The target is an HTH luxR-type domain-containing protein from Odoribacteraceae, and the sequence used here may represent only one of its domains. The binder is an 81-residue minibinder.

Target sequence: MNDSEKNRNQEICNLLRSGNQKGMELLFDAYYKPLVVWADTFLRDVNMAEDVVQDFFFSIWNNKVYLNFFPSTLASFLYVSVRNRCLNRMDKQDVFHHAVDLDHVDLAFEEYNENHDAIVSKVLDEIALLPERSRDVVNGVFVEGLKYREVAERYGISVSTVKTLLGLSVKKLRERMNEELFAGFLLFFCTRK

Starting binder sequence: SEEERLRRRLNRAMKERFRRYRDQGNPRFADPENFGFLKKLMEPLFRRIARQAEENGGLSEEERFDLAMALFDKLLRRLAR

Modelled complex:
Amino acid sequence: MNDSEKNRNQEICNLLRSGNQKGMELLFDAYYKPLVVWADTFLRDVNMAEDVVQDFFFSIWNNKVYLNFFPSTLASFLYVSVRNRCLNRMDKQDVFHHAVDLDHVDLAFEEYNENHDAIVSKVLDEIALLPERSRDVVNGVFVEGLKYREVAERYGISVSTVKTLLGLSVKKLRERMNEELFAGFLLFFCTRK
Amino acid sequence: SEEERLRRRLNRAMKERFRRYRDQGNPRFADPENFGFLKKLMEPLFRRIARQAEENGGLSEEERFDLAMALFDKLLRRLAR
């Protein structure tokens, strides 16, 4: 994240904490289009991507999710939250095509919502408390979605070192997090792909 | 332009519907800046409705207006909850 983005995110968070609605307008102006492009990579349907992103912005605004925002984690929160909403919507599509188990269908129909946003925010806060090298690797892989090789190149370390740091970091997160929070880390940050 | 006139008509209608909730005493509608944000959320939808209407055989101005207002009414009902 460059200095211009950092300054913008600081201004957005400052406005939102002071109750100034211009914070939501700046957030929307900065992130609507990039988030739609991001959502479209999952959904392959621009109209559906716009629906997901609009619903997301309404939910943040209406349920005051922005009170949990910090400048350093804002972008990560937005991209992870939209990804999770997209994945949840794709899972509902899969369930309709394979509708054979009522218990499984019921679980698949659970909506991603603002309670899940709170879990995502808490997980990001725990990741931020990791030692710097562990934090960098975890953010690269699980938040930004980079491949191990890409993280290795960014930080000038081997792929083997990336794997080792990830393993140690996941152990540390498991020790620091309660069962619900660690399950949220696995569910919302650790993609099956 | 025709789109500009439709947009002005939509803006007026949206403002009037927001005001009706406010006049009924709903506190979510007391702050006029909330209308500003709802209007901002609608901007990409207006552009999408215009594109889809043209691709689908040119929906009339009234059909585009009704579709946009139906979507805005959904936002209003969510805010009112």

The site is a helical surface on which the target's Met24, Phe28, Tyr32, Phe58 and Trp61 form a hydrophobic patch, bordered by polar residues and the acidic Asp29, Glu50, Asp51 and Asp55. The starting binder meets it with helices 2 and 3 and one loop. All structures and effects described here come from prediction, and none has been measured. Each mutant is built from and compared with the reference, the best design up to that point. Substitutions always refer to the binder.

## Mutant 1

L38I+R48S is predicted to be strongly deleterious. In the reference, both residues lie on helix 2: Leu38 rests against the target's Phe58 and Trp61, while Arg48 forms salt bridges with the target's Glu50 and Asp51 and hydrogen-bonds to the backbone of its Asn47. The mutant cannot be placed reliably. Serine lacks arginine's reach and charge, and β-branched isoleucine may fit the aromatic patch less well.

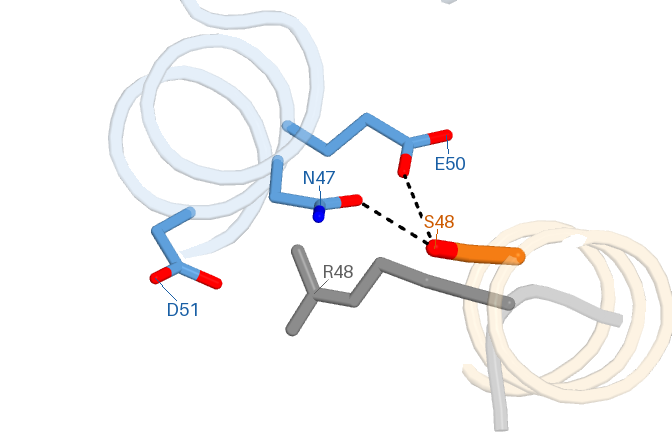
R48S beside the target's Asn47, Glu50 and Asp51, with the old side chain in gray, the new one in orange and target residues in blue. Dashes in these pictures mark polar contacts in a single prediction; only those that persist from model to model count as bonds in the text.

## Mutant 2

K40R+L79F ranks far worse. The binder shifts, and position 40 on helix 2 exchanges the target's Phe28 and Asp29 for Gln21, Lys22 and a salt bridge with Glu25. Position 79 on helix 3 moves from the target's Trp61 to Phe58, and the binder's Arg28 loses its hydrogen bond to the target's Asn62. A bulky, rigid ring at 79 may be hard to accommodate in the original arrangement.

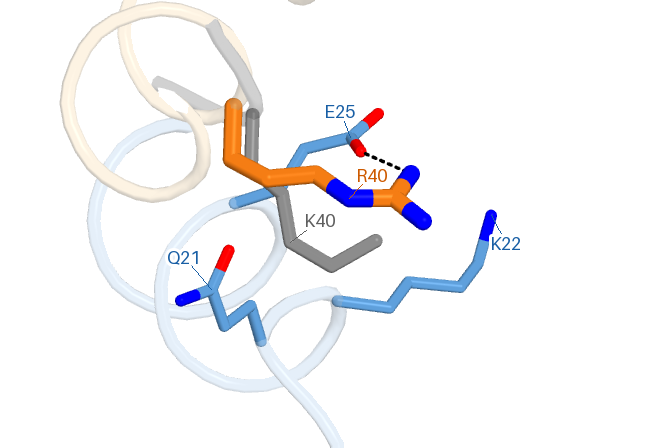
K40R with the target's Gln21, Lys22 and Glu25, the old binder superposed on the new pose.

## Mutant 3

With L41M+Q52R, the modelled interface deteriorates sharply. Leu41, on helix 2, sits among the target's Phe28, Gln54 and Phe58. Methionine keeps the latter two and makes a backbone hydrogen bond to Gln54, but leaves Phe28, and the binder's Leu38 loses the target's Phe58. Gln52 only grazes the target's Asn47, and Arg52 finds no stable partner. Leucine's branched shape may fill this space better.

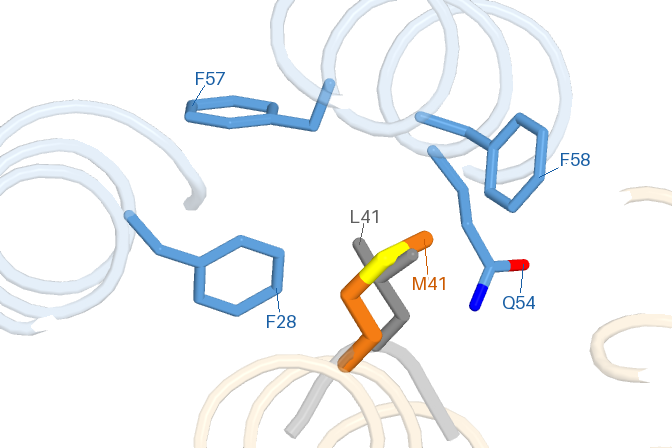
L41M among the target's Phe28, Gln54, Phe57 and Phe58.

## Mutant 4

F29L+K39R is predicted to be highly deleterious. Neither Phe29, in the loop, nor Lys39, on helix 2, makes a lasting contact with the target, yet the mutant has no dependable placement. The contacts do not explain this result; an effect on the binder's own fold is possible.

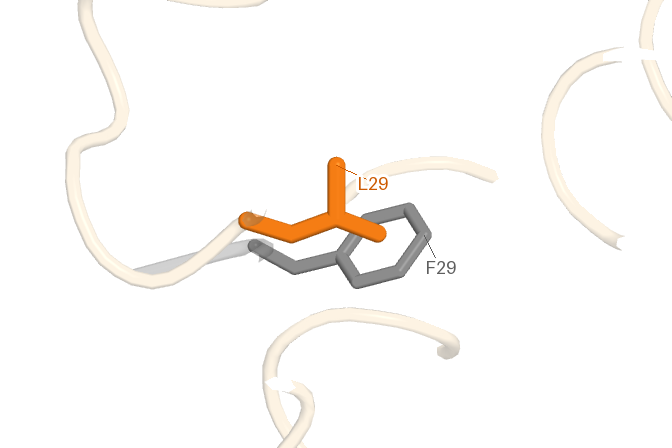
F29L superposed on the reference pose, with no target residue near enough to be drawn.

## Mutant 5

R28S+R48I ranks far below the reference. In the reference, the loop residue Arg28 hydrogen-bonds to the target's Asn62, and Arg48 engages its Asn47, Glu50 and Asp51. The mutant's position on the target is uncertain. Serine is probably too short to reach Asn62, and isoleucine offers the carboxylates no partner.

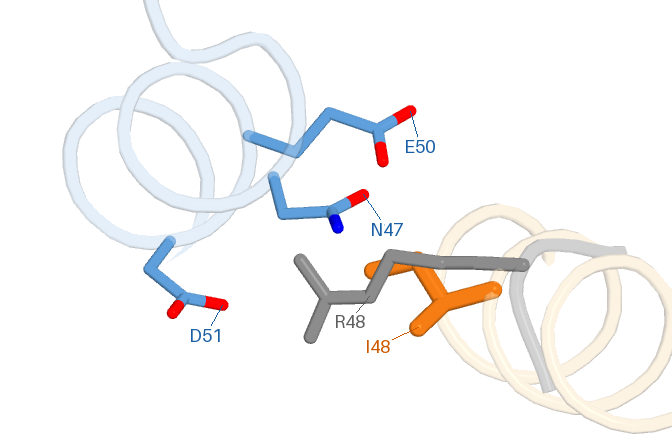
R48I superposed on the reference pose, near the target's Asn47, Glu50 and Asp51.

## Mutant 6

For K40R+L79N, the modelled interface deteriorates greatly. No trustworthy complex emerges to replace the contacts of Lys40 with the target's Phe28 and Asp29, or of Leu79 with its Trp61. Arginine preserves the charge at 40, whereas asparagine puts a short polar group where an aliphatic one met an indole. The latter seems the greater disruption, though it is not tested alone.

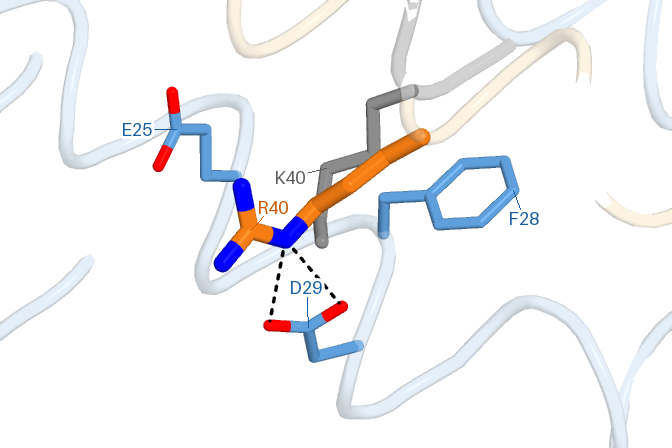
K40R near the target's Glu25, Phe28 and Asp29.

## Mutant 7

F37W+L79M is predicted to be strongly beneficial. On helix 2, Phe37 touches the target's Met24 and Trp61; tryptophan retains both and extends to Phe28 and Phe57. Met79 stays against the target's Trp61. Elsewhere, the binder's Arg51 gains a salt bridge with the target's Glu50, while its Glu33 loses contact with the target's Gln21. Fuller coverage of the hydrophobic patch by the indole is a plausible cause, although methionine may contribute. This mutant becomes the reference.

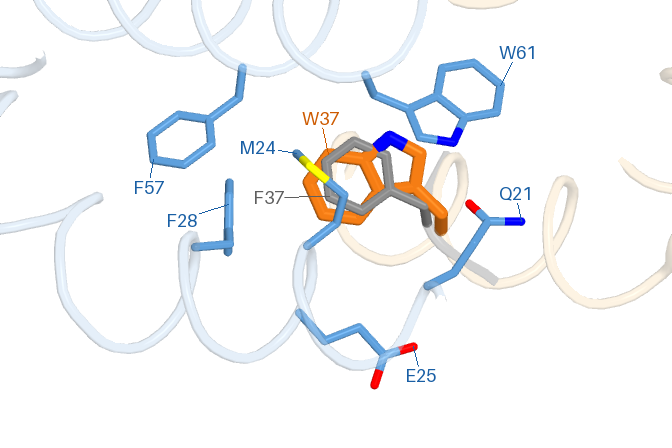
F37W with the target's Met24, Phe28, Phe57 and Trp61 among the surrounding residues.

## Mutant 8

With E33Q+L75Y, the modelled interface improves. Position 33 on helix 2 only brushes the target's Gln21, before and after. On helix 3, Leu75 contacts the target's Phe58, and tyrosine adds Gln54. An aromatic ring with a polar tip may suit this boundary between apolar and polar surface, but removing a negative charge near an acidic target could also help. Both substitutions join Trp37 and Met79 in the new reference.

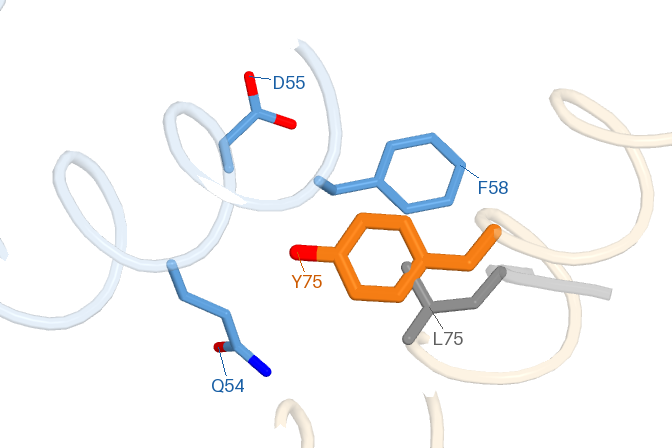
L75Y beside the target's Gln54, Asp55 and Phe58.

## Mutant 9

R48Q+Y75F ranks worse. Gln48 still touches and hydrogen-bonds to the target's Asn47, but the salt bridges with Glu50 and Asp51 disappear. Phe75 keeps tyrosine's contacts with the target's Gln54 and Phe58. The visible loss is thus at 48, suggesting that neutral hydrogen bonding does not replace the charge.

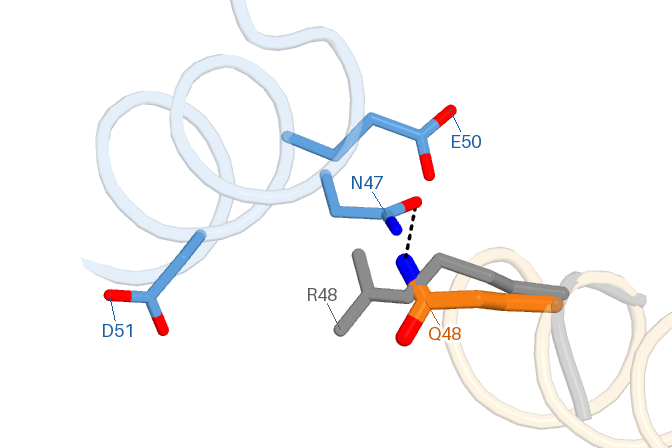
R48Q near the target's Asn47, Glu50 and Asp51.

## Mutant 10

R28N+R78Q is predicted to be deleterious. In the current reference, Arg78 on helix 3 forms salt bridges with the target's Asp55 and Glu110, hydrogen-bonds to Ser59 and lies against Phe58. Glutamine retains only Phe58, and Asn28 gives up the hydrogen bond to the target's Asn62. A new hydrogen bond from the binder's Tyr75 to the target's Asp55 apparently cannot offset these losses.

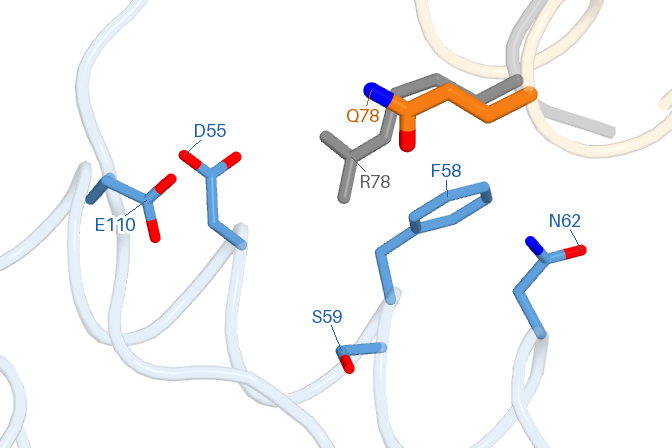
R78Q with the target's Asp55, Phe58, Ser59, Asn62 and Glu110.

## Mutant 11

K40L+R51M ranks below the reference. Leu40 preserves lysine's packing against the target's Glu25 and Phe28 but cannot pair with Asp29. On helix 2, Arg51 now only skims the target's Asn47, and Met51 makes no lasting contact. Hydrogen bonds rearrange around the binder's Gln33 and Asn34, and its Leu41 leaves the target's Phe28. Both substitutions remove positive charge near acidic residues, which may account for the decline.

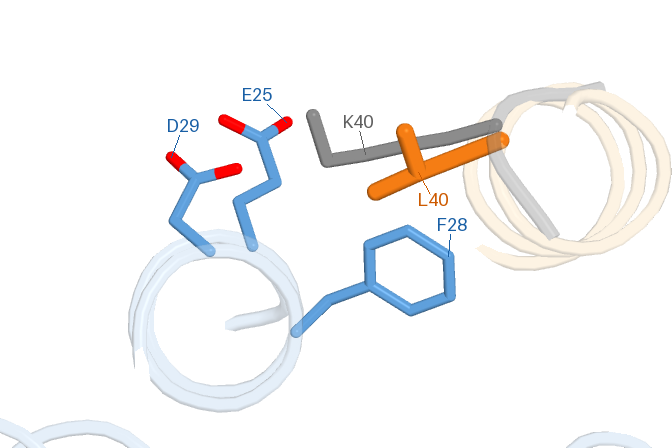
K40L beside the target's Glu25, Phe28 and Asp29.

## Mutant 12

The modelled interface deteriorates with Y75F+R78N. Both new side chains contact only the target's Phe58, so position 75 loses Gln54 and position 78 loses Asp55, Ser59 and Glu110. The binder's Lys74 picks up the salt bridge with Asp55, but its Arg81 loses one with Glu110. As in mutant 10, an amide at 78 appears unable to sustain arginine's polar network.

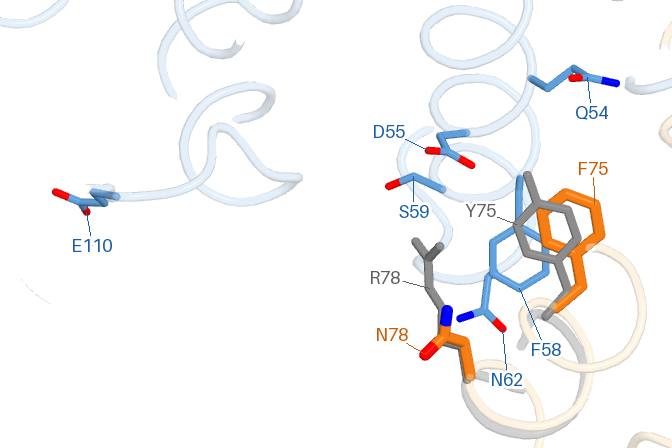
R78N and Y75F with the target's Gln54, Asp55, Phe58, Ser59, Asn62 and Glu110.

## Mutant 13

R48L+R51N is predicted to be severely deleterious. Leu48 still lies against the target's Asn47, but has neither the hydrogen bond nor the salt bridges with Glu50 and Asp51. Asn51 loses arginine's marginal contact with Asn47. Although the binder's Tyr75 gains a hydrogen bond to the target's Gln54, stripping positive charge from this end of helix 2 probably outweighs it.

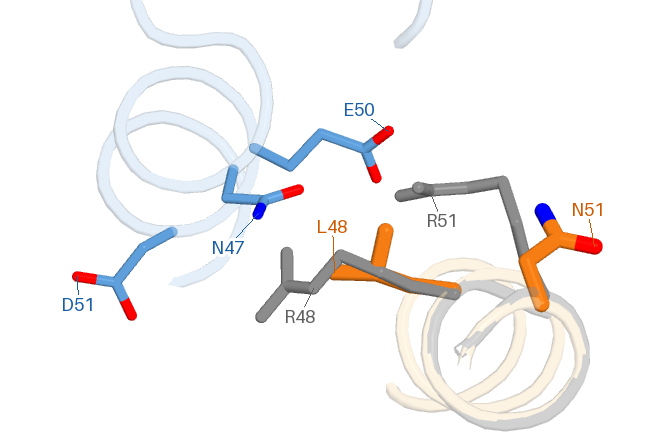
R48L and R51N near the target's Asn47, Glu50 and Asp51.

## Mutant 14

W37L+M42T ranks much worse. Leu37 keeps the target's Met24 and Trp61 and adds Gln21, but no longer reaches Glu25, Phe28 or Phe57. Position 42, also on helix 2, remains at the fringe of the target's Gln54. The binder's Leu41 moves from the target's Gln54 and Phe58 to Trp61. Leucine probably underfills the space that tryptophan occupies, and threonine may also weaken the helix.

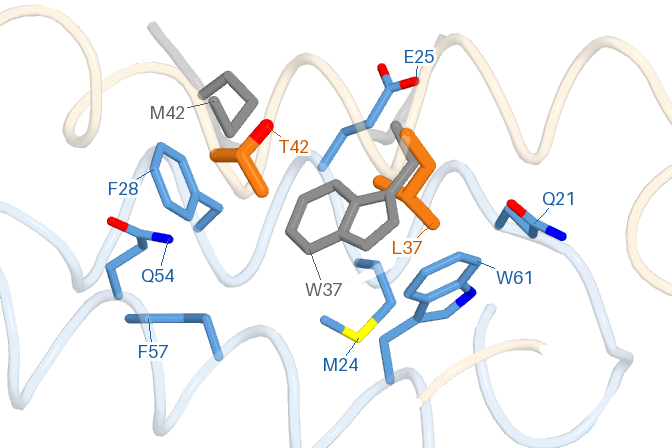
W37L and M42T with the target's Gln21, Met24, Glu25, Phe28, Gln54, Phe57 and Trp61.

## Mutant 15

With R48W+Y75N, the modelled interface deteriorates drastically. The prediction does not settle on a reliable complex, so the new contacts are unknown. Tryptophan brings bulk without charge to the target's Glu50 and Asp51, and asparagine lacks the ring that tyrosine lays against its Gln54 and Phe58. Either could be responsible.

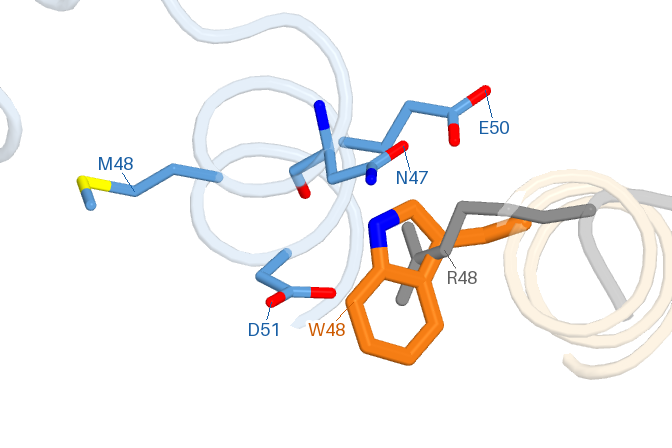
R48W superposed on the reference pose, near the target's Asn47, Met48, Glu50 and Asp51.

## Mutant 16

R28Y+W37Y is predicted to be strongly deleterious. The mutant cannot be docked with confidence. Its substitutions remove the arginine that bonds to the target's Asn62 and the indole that spans its Met24, Phe28, Phe57 and Trp61. Since phenylalanine at 37 supports the starting complex, smaller size alone is an unlikely explanation; a hydroxyl in apolar surroundings, or the loop change, may matter.

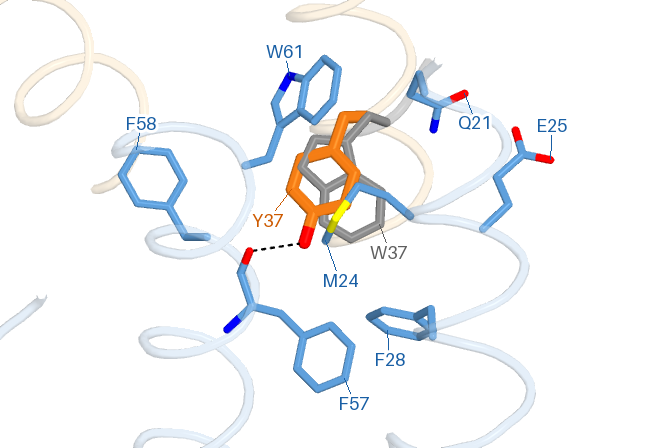
W37Y with the target's Met24, Phe28, Phe57, Phe58 and Trp61 among the surrounding residues.

## Mutant 17

K40R+R48M ranks worse. Arg40 keeps the target's Phe28 and the salt bridge with Asp29, losing only Glu25. Met48 touches the target's Asn47 but forfeits the hydrogen bond and the pairing with Glu50 and Asp51, and the binder's Tyr75 slips off the target's Gln54. Methionine approximates arginine's aliphatic stem, so the missing guanidinium is the likelier cause.

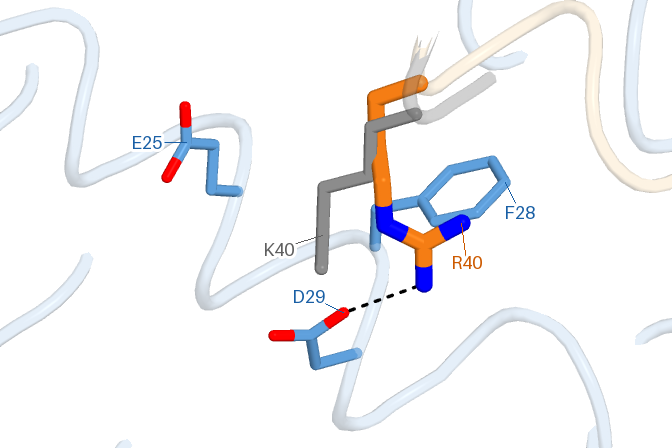
K40R beside the target's Glu25, Phe28 and Asp29.

## Final design and site preferences

The best design is mutant 8, carrying E33Q+F37W+L75Y+L79M. It ranks far better than the starting binder, and its interface is predicted with confidence.

Final binder sequence: SEEERLRRRLNRAMKERFRRYRDQGNPRFADPQNFGWLKKLMEPLFRRIARQAEENGGLSEEERFDLAMALFDKYLRRMAR

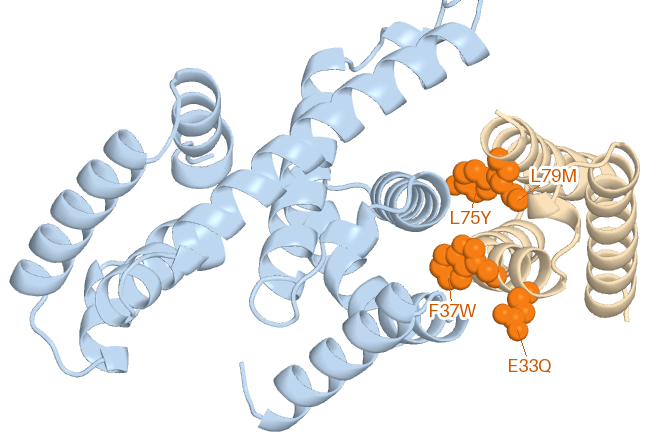
The final complex, with the target in pale blue, the binder in pale orange and side chains that differ from the start as orange spheres.

Because all substitutions came in pairs, preferences at single positions are inferences. The predictions favor a hydrophobic center in which the binder's Trp37 spans the target's Met24, Phe28, Phe57 and Trp61, supported by leucines at 38 and 41, with Pro44 against the target's Phe28 and Tyr32. On helix 3, they favor tyrosine at 75 beside the target's Gln54 and Phe58, and a flexible apolar residue such as methionine at 79 against its Phe58 and Trp61.

Around this center, they favor long, basic side chains on the binder: Arg48 for the target's Glu50 and Asp51, Arg78 for Asp55 and Glu110, and Lys40 for Asp29. The binder's Arg77 and Arg81 add salt bridges to the target's Asp103 and Glu110, while its Arg28 and Asn34 hydrogen-bond to the target's Asn62 and Gln21.

The predictions disfavor neutral replacements for Arg28, Lys40, Arg78 and, most consistently, Arg48. They also argue against leucine or tyrosine at 37, asparagine or phenylalanine at 75 or 79, and assuming that a conservative change away from the interface is harmless.